# Refining a minibinder against 3-hydroxyacyl-CoA dehydrogenase

A single histidine stood out in the chosen site on 3-hydroxyacyl-CoA dehydrogenase, on a helix beside a stretch of β-sheet. The binder was a 66-residue miniprotein. Every structure and binding outcome here was computed, not measured.

Target sequence: MVELPIVTDDSGFPDPAPLVANLALCVVEILAGARNIDQLSRWVSDDVFIHLLRRSAIAARTRRLTGATVQRPRLLVGDPVVARPLDGVVEAVVLVHQPNRSRAVAIRLDAVGERWRASAISVL

Starting binder: EIFFIGSGNSLEGVEFLKRAFERALEELEEESDDKNSERKKELMEIFRNFMEKLNEYEEELRERER

The predicted pose of the binder on its target:
């Protein structure tokens, strides 16, 4: 599944859960070197974009120095647990499962116009 | 290894994660147990374990500032 955001729901405002799941998947793939970060540029804040780019560059350098190759990870994304602490704000946590471990991804979305944009992402 | 992305500094990233996990646990606790009681329990335990790891990491970060 490579399609990012889904069209709007009943309210005309996008359902955040599919976006959270897709962002989490994409972030883990980007860190693994298997996805181009530019695919996220319109869905994340500049701050998130810059930090993710920095982290992906560090990971790529580490792979080069250790002789590791890029492999597309086999990932299963769980259903996000979504909270709405304020109007126009979503905070969500979703698990991303790999064969050897599970990672938690926390995402904050802010409403910008009629779209969600990730203003913070953290991966454990 | 754990990475914090798009947060200000490492401590701000930890605070965001802790808040996110706390809210997620509250959402799960408020869900009905009828259909997914065992899955709900497993997920809550996983989140609590991540919260413990976050607390340990936060302690390490604060000690580096002393």
């Amino acid at each position: 599944m490579v399609e990012l955001p889904i069209v709007t729901d009943d309210s005309g405002f996008p359902d955040p859960a599919p976006l959270v799941a897709n962002l989490a998947l994409c972030v883990v793939e980007i860190l693994a070197g298997a996805r181009n970060i530019d695919q996220l540029s319109r869905w994340v804040s500049d701050d998130v974009f810059i930090h993710l780019l920095r982290r992906s560059a560090i990971a790529a350098r580490t792979r080069r120095l250790t002789g590791a190759t890029v492999q597309r990870p086999r990932l299963l994304v769980g259903d996000p647990v979504v909270a709405r602490p304020l109007d126009g704000v979503v905070e969500a946590v979703v698990l991303v499962h790999q064969p050897n471990r599970s990672r938690a991804v926390a995402i904050r979305l802010d409403a910008v116009g009629e779209r969600w944009r990730a203003s913070a992402i953290s991966v454990l | 290894e754990i990475f914090f992305i798009g947060s200000g500094n490492s401590l701000e990233g930890v605070e965001f994660l802790k808040r996110a996990f706390e809210r997620a646990l509250e959402e799960l606790e408020e869900e009905s147990d009828d259909k997914n009681s065992e899955r709900k329990k497993e997920l809550m335990e996983i989140f609590r374990n991540f919260m413990e790891k976050l607390n340990e990491y936060e302690e390490e970060l604060r000690e580096r500032e002393r």

In the starting model, the binder's short strand paired with target Ile121 and Val123, while its two helices covered the sheet around target Val81, Val93 and Leu95. Each candidate was built from the best design so far, the incumbent, and compared with it.

## 1. F3M/A20V

Checked in silico, F3M/A20V looked like an upgrade and became the incumbent. Binder Met3 kept phenylalanine's packing on target Arg55 and its backbone hydrogen bond to Val123, and also reached Leu31. On the first helix, binder Val20 packed against target Glu91 and Val93, which alanine had only grazed. Either substitution could have helped by filling space.

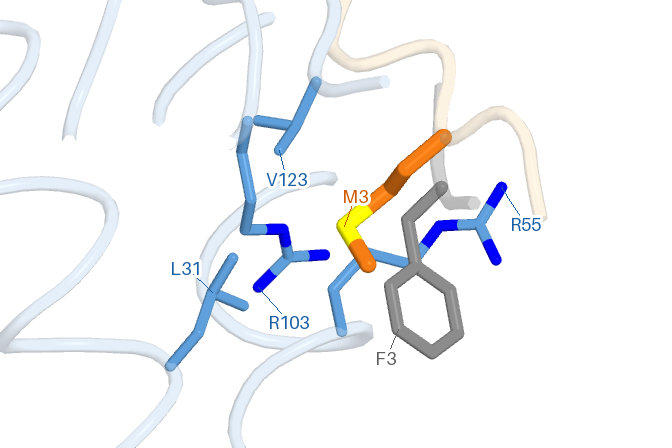
F3M beside target Leu31, Arg55 and Val123, with the old side chain gray, the new one orange and target residues blue. These views use one predicted model apiece and draw its polar contacts as dashes; the discussion ignores those that don't recur across predictions.

## 2. I5L/F21W

With I5L/F21W, the binder likely ranked below the incumbent. Binder Leu5 traded target Val48 for Arg55, while the bulkier Trp21 held target Val93 and Ala104 but lost Leu124. Three contacts from the binder's helices also disappeared, suggesting that hydrophobic character alone did not ensure a fit.

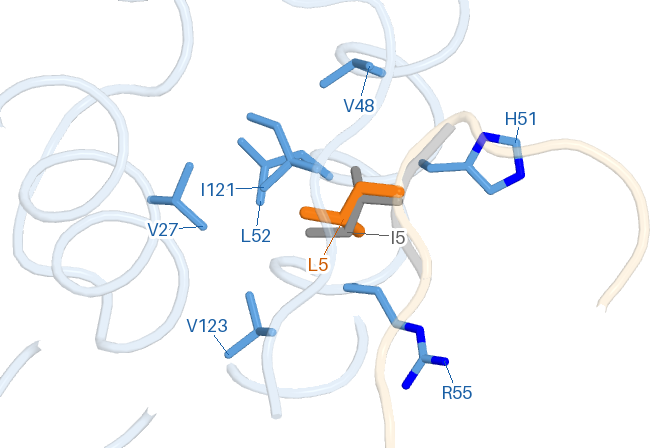
I5L among target Val48, His51, Leu52, Arg55 and Ile121.

## 3. M3K/F47Q

M3K/F47Q was predicted to be far worse than the incumbent. Binder Lys3 gave up packing on target Leu31 and Arg55 and brought a positive charge near Arg103. On the second helix, binder Gln47 lost phenylalanine's hold on target Val81, Val93 and Leu95. Charge repulsion and an uncovered hydrophobic patch were both plausible costs.

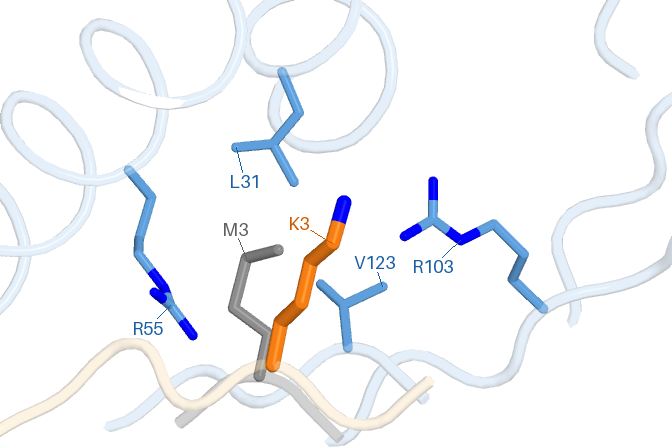
M3K with target Leu31, Arg55, Arg103 and Val123.

## 4. F50I/L54K

In silico, F50I/L54K looked like a downgrade. Binder Ile50 retained target Leu124 but no longer reached Ala104, and Lys54 lost leucine's contact with Leu124. Packing shifted elsewhere too, but thinner nonpolar cover around the target's last residue offered a likely explanation.

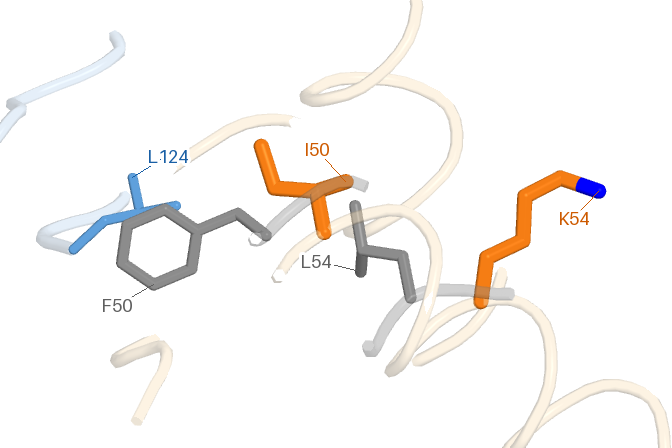
F50I/L54K near target Leu124, with the old binder laid onto the new pose.

## 5. M3G/F4Y

With M3G/F4Y, the binder was expected to fall below the incumbent. Binder Gly3 kept the backbone bond to target Val123 but had no side chain to offer Leu31 or Arg55; glycine also tends to destabilize strands. Binder position 4 touched the target only lightly with either ring, making methionine's removal the likelier cause.

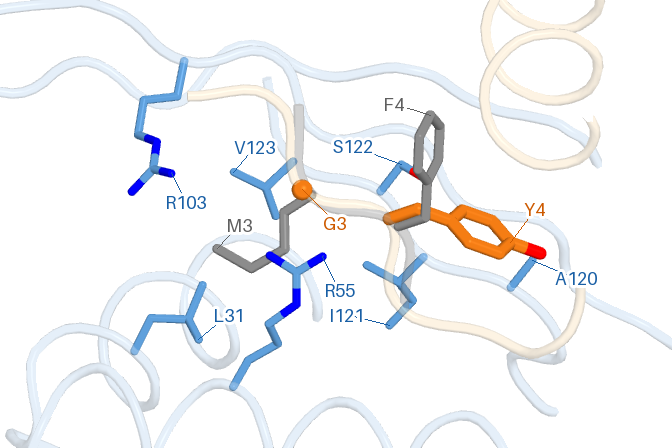
M3G/F4Y with target Leu31, Arg55, Ile121, Ser122 and Val123.

## 6. G6S/V20K

G6S/V20K came out far worse in the prediction, with no reliable bound arrangement to inspect. In the incumbent, binder Gly6 lay near target His51 and Ser119, and Val20 packed on target Glu91 and Val93. Lysine might have been too long for that space, or serine might have disturbed the loop.

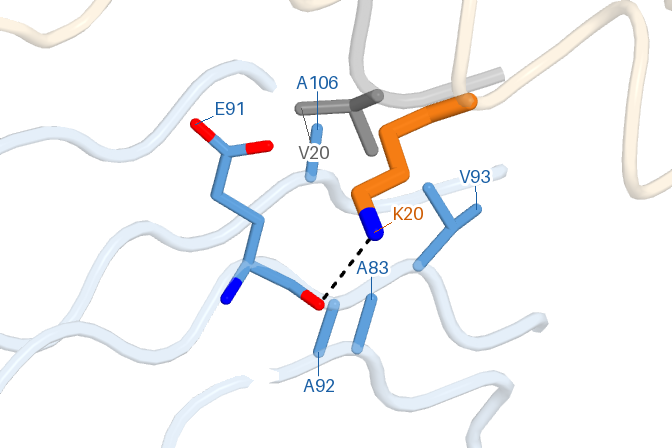
V20K near target Glu91, Val93 and Ala106.

## 7. A24E/F50L

Checked in silico, A24E/F50L looked like a large downgrade. Again the model could not place the binder with confidence. Binder Ala24 had rested on target Val81, a poor neighbor for a carboxylate, and Phe50 had covered target Ala104 and Leu124. Neither substitution could be singled out.

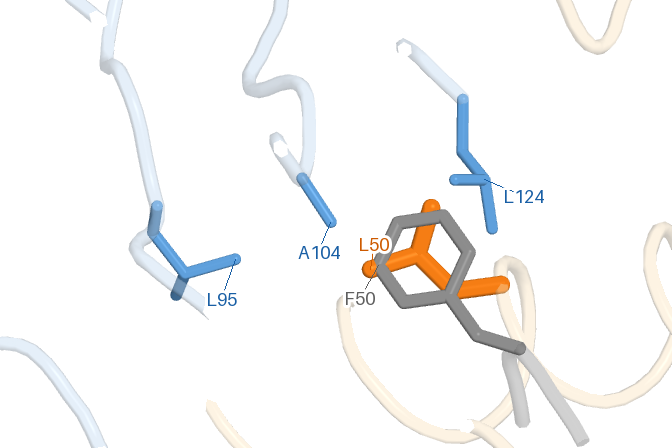
F50L beside target Leu95, Ala104 and Leu124.

## 8. R19Q/L28F

With R19Q/L28F, the binder likely ranked beneath the incumbent. Binder Gln19 escaped the nearby positive charge of target Arg108 but forfeited arginine's salt bridge to Glu91. Binder Phe28, despite its size, only brushed target Val81, where leucine had packed. Those losses apparently outweighed any relief from repulsion.

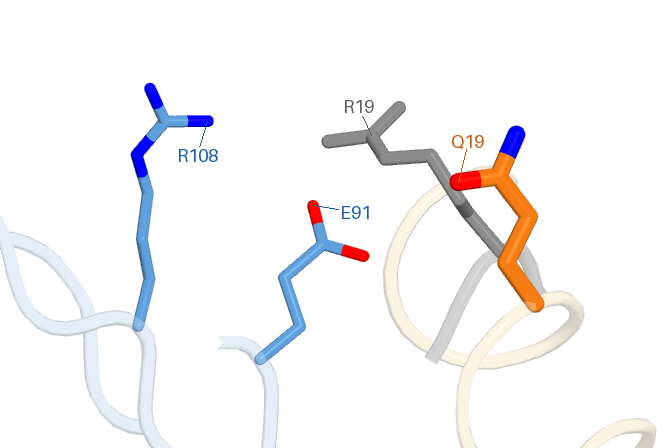
R19Q with target Glu91 and Arg108.

## 9. I5F/L43R

I5F/L43R was predicted to bind better and became the incumbent. Binder Phe5 retained target Val48, His51, Leu52 and Ile121 and added Leu31 and Arg55, seemingly filling the pocket between helix and strand more completely. Next door, binder Gly6 gained a backbone hydrogen bond to target His51. Binder Arg43 exchanged packing on target Leu95 for a hydrogen bond to the Asp79 backbone, so the credit could not be divided.

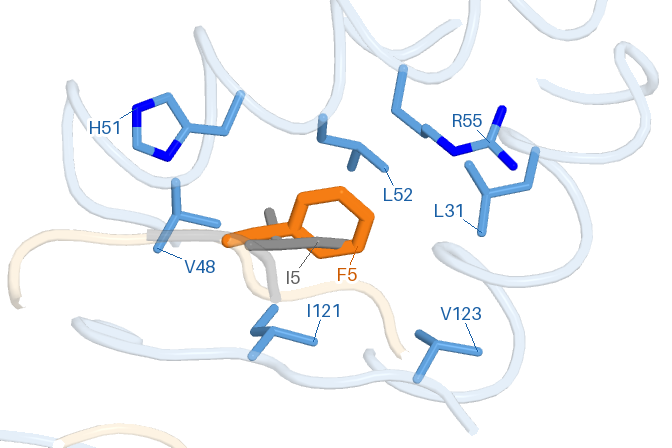
I5F among target Leu31, Val48, His51, Leu52, Arg55 and Ile121.

## 10. F5Y/R43K

Computationally, F5Y/R43K looked like a step down. Binder Tyr5 kept most of the pocket contacts, but both it and Met3 lost target Leu31, perhaps because the hydroxyl suited that nonpolar corner poorly. Binder Lys43 preserved arginine's charge without reproducing its bond to target Asp79.

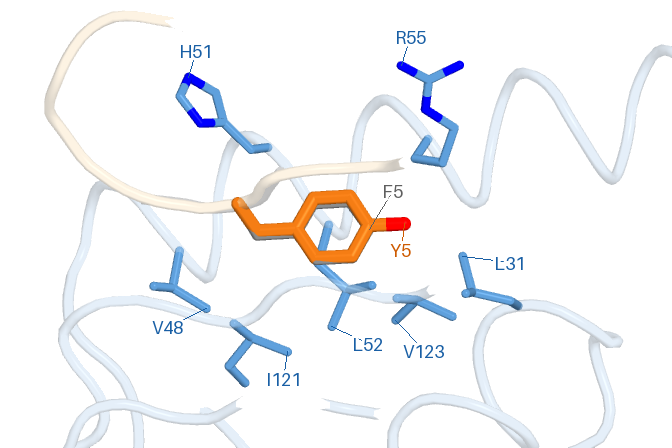
F5Y with target Leu31, Val48, His51, Leu52 and Ile121.

## 11. E1Q/S7K

With E1Q/S7K, the binder likely ranked alongside the incumbent, which was retained. Before and after, binder position 1 only skimmed target Val123 and Leu124, and position 7 only skimmed target Asp47 and Ser119. The new lysine formed no salt bridge with that aspartate: proximity alone did not create an interaction.

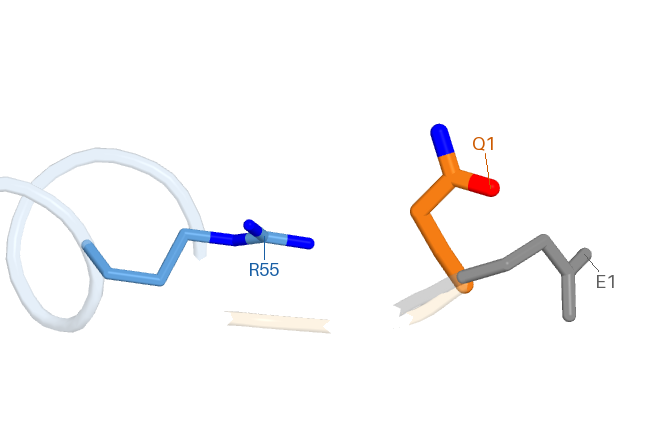
E1Q near target Arg55.

## 12. F16L/R19A

F16L/R19A was computed to be worse than the incumbent. Binder Phe16 had spanned target Glu91, Ala106, Ile107 and Arg108, whereas leucine made no lasting contact. Binder Ala19 also surrendered the salt bridge to target Glu91. Shortening both side chains probably loosened this end of the first helix.

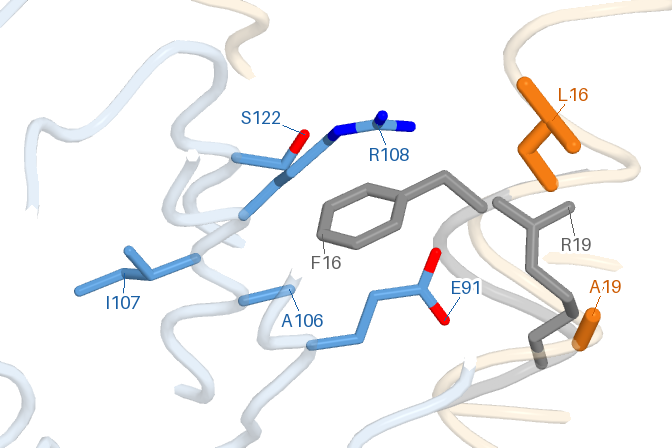
F16L/R19A with target Glu91, Ala106, Ile107 and Arg108.

## 13. F5D/R23M

Tested in silico, F5D/R23M looked like a severe downgrade. Binder Asp5 packed only on target His51, leaving the pocket's hydrophobic walls without a partner. Binder Met23 added packing on target Val81 and Val82 but lost arginine's salt bridge to Glu91. A carboxylate in the nonpolar pocket was probably costly, though it was not tested alone.

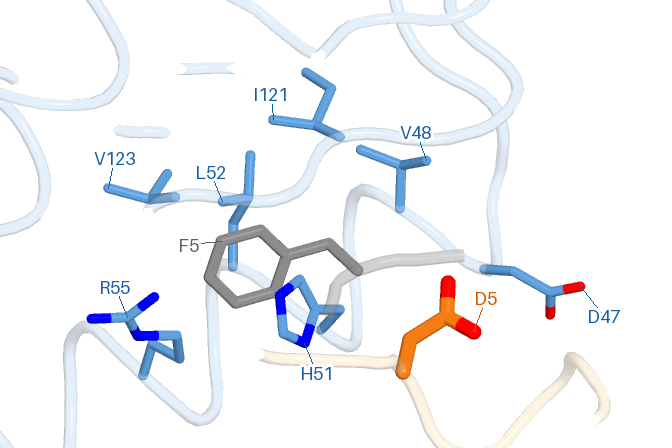
F5D among target Val48, His51, Leu52 and Ile121.

## 14. F4Y/L17A

With F4Y/L17A, the binder likely ranked above the incumbent and replaced it. The direct contacts did not explain this: binder Tyr4 loosened its packing on target Ser122, and Ala17 lost leucine's packing on Ser122 and Leu124. However, binder Phe16 gained target Ala120, Ile121 and Ser122 while releasing Glu91. The smaller alanine may have let its neighbor settle against the target strand, although tyrosine could also have contributed.

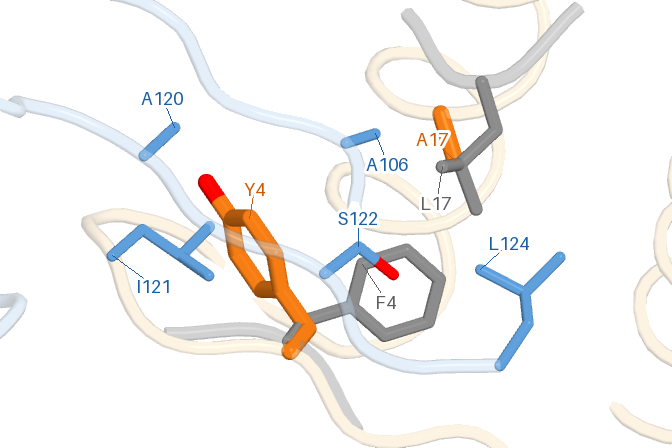
F4Y/L17A beside target Ala120, Ile121, Ser122 and Leu124.

## 15. F5L/F50K

Set against the incumbent, F5L/F50K was predicted to be worse. Binder Leu5 fell short of target Leu31 and Arg55. Binder Lys50 hydrogen-bonded to the backbone of target Ser102 and Leu124 but lost packing on Leu95 and Arg103. The new bonds apparently did not compensate for removing two aromatic rings.

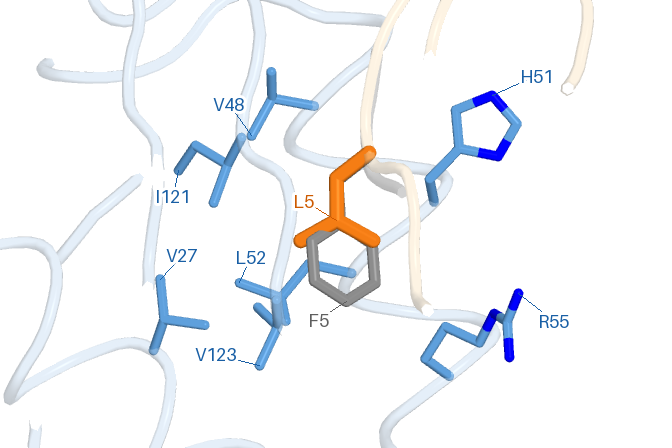
F5L with target Val48, His51, Leu52, Arg55 and Ile121.

## 16. E1S/A24K

In silico, E1S/A24K looked like a major downgrade. Binder Ser1 lost the salt bridge that Glu1 made to target Arg55 in this incumbent. Binder Lys24 still packed on target Val81 and Val93, but placed a long, charged side chain on a hydrophobic surface. Binder Met3 also lost a backbone hydrogen bond to target Ser122, hinting at wider disturbance.

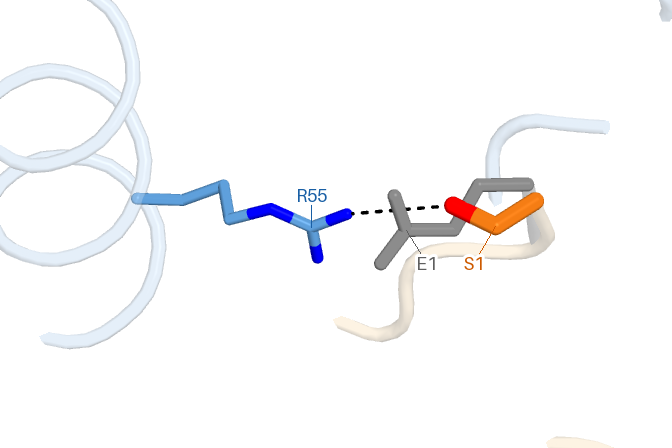
E1S near target Arg55.

## 17. E1Q/L25I

With E1Q/L25I, the binder was expected to rank level with the incumbent, which stayed. Binder position 25 had no stable target contact either way. Binder Gln1 gave up the salt bridge to target Arg55 at no evident cost, pointing to Lys24 as the previous candidate's likelier problem.

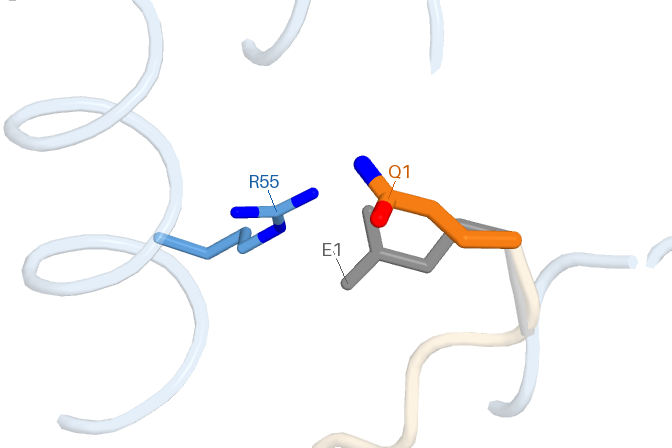
E1Q beside target Arg55.

## 18. E27K/Y57I

E27K/Y57I came out worse than the incumbent in the prediction. Binder Lys27 kept target Val81 and Val82 and bonded to the Val82 backbone, but lost Ala83. Binder position 57 made no consistent target contact with either residue. These small changes did not clearly explain the decline.

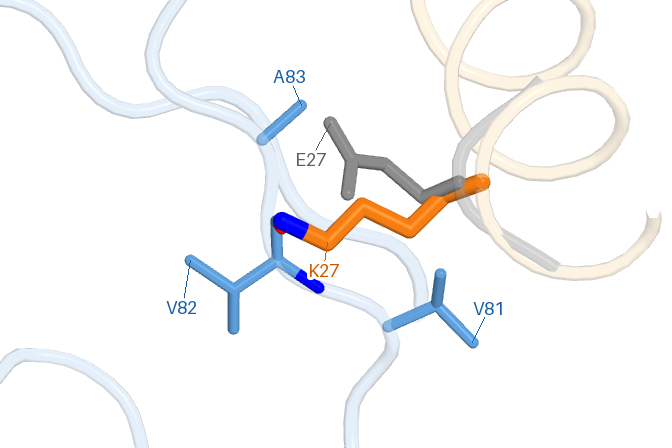
E27K with target Val81, Val82 and Ala83.

## The resulting design

Candidate 14 was the best overall, carrying F3M/F4Y/I5F/L17A/A20V/L43R. It was predicted to bind far better than the starting design, with a confidently modelled interface.

Final binder: EIMYFGSGNSLEGVEFAKRVFERALEELEEESDDKNSERKKERMEIFRNFMEKLNEYEEELRERER

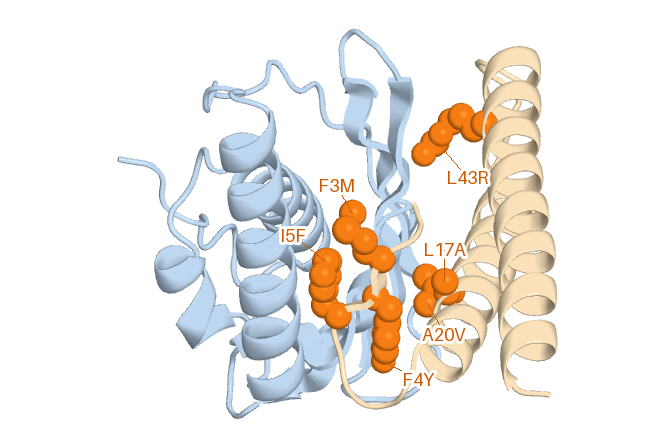
The whole final complex, with the target pale blue, the binder pale orange and side chains that differ from the start as orange spheres.

## What this target wanted

Along the binder's strand, the predictions favored backbone pairing with target Ile121 and Val123, supported by nonpolar side chains. Methionine at binder position 3 reached target Leu31 and Arg55, and phenylalanine at 5 filled the pocket beside target His51. Candidates with lysine or glycine at 3, or leucine, tyrosine or aspartate at 5, fared worse.

Across the target's sheet, they favored phenylalanine at binder positions 16, 21, 47 and 50, compact residues at 17, 20 and 24, and leucine at 28 and 54. The preferred polar contacts came from binder Arg19 and Arg23 to target Glu91, and from binder Arg43 to the target Asp79 backbone. Binder positions 1, 7 and 25 tolerated some change.

The main things to avoid were removing aromatic packing, breaking the bridges to target Glu91, and putting charge at binder positions 5, 20 or 24. Because substitutions came in pairs, these predicted preferences remained inferences about individual residues.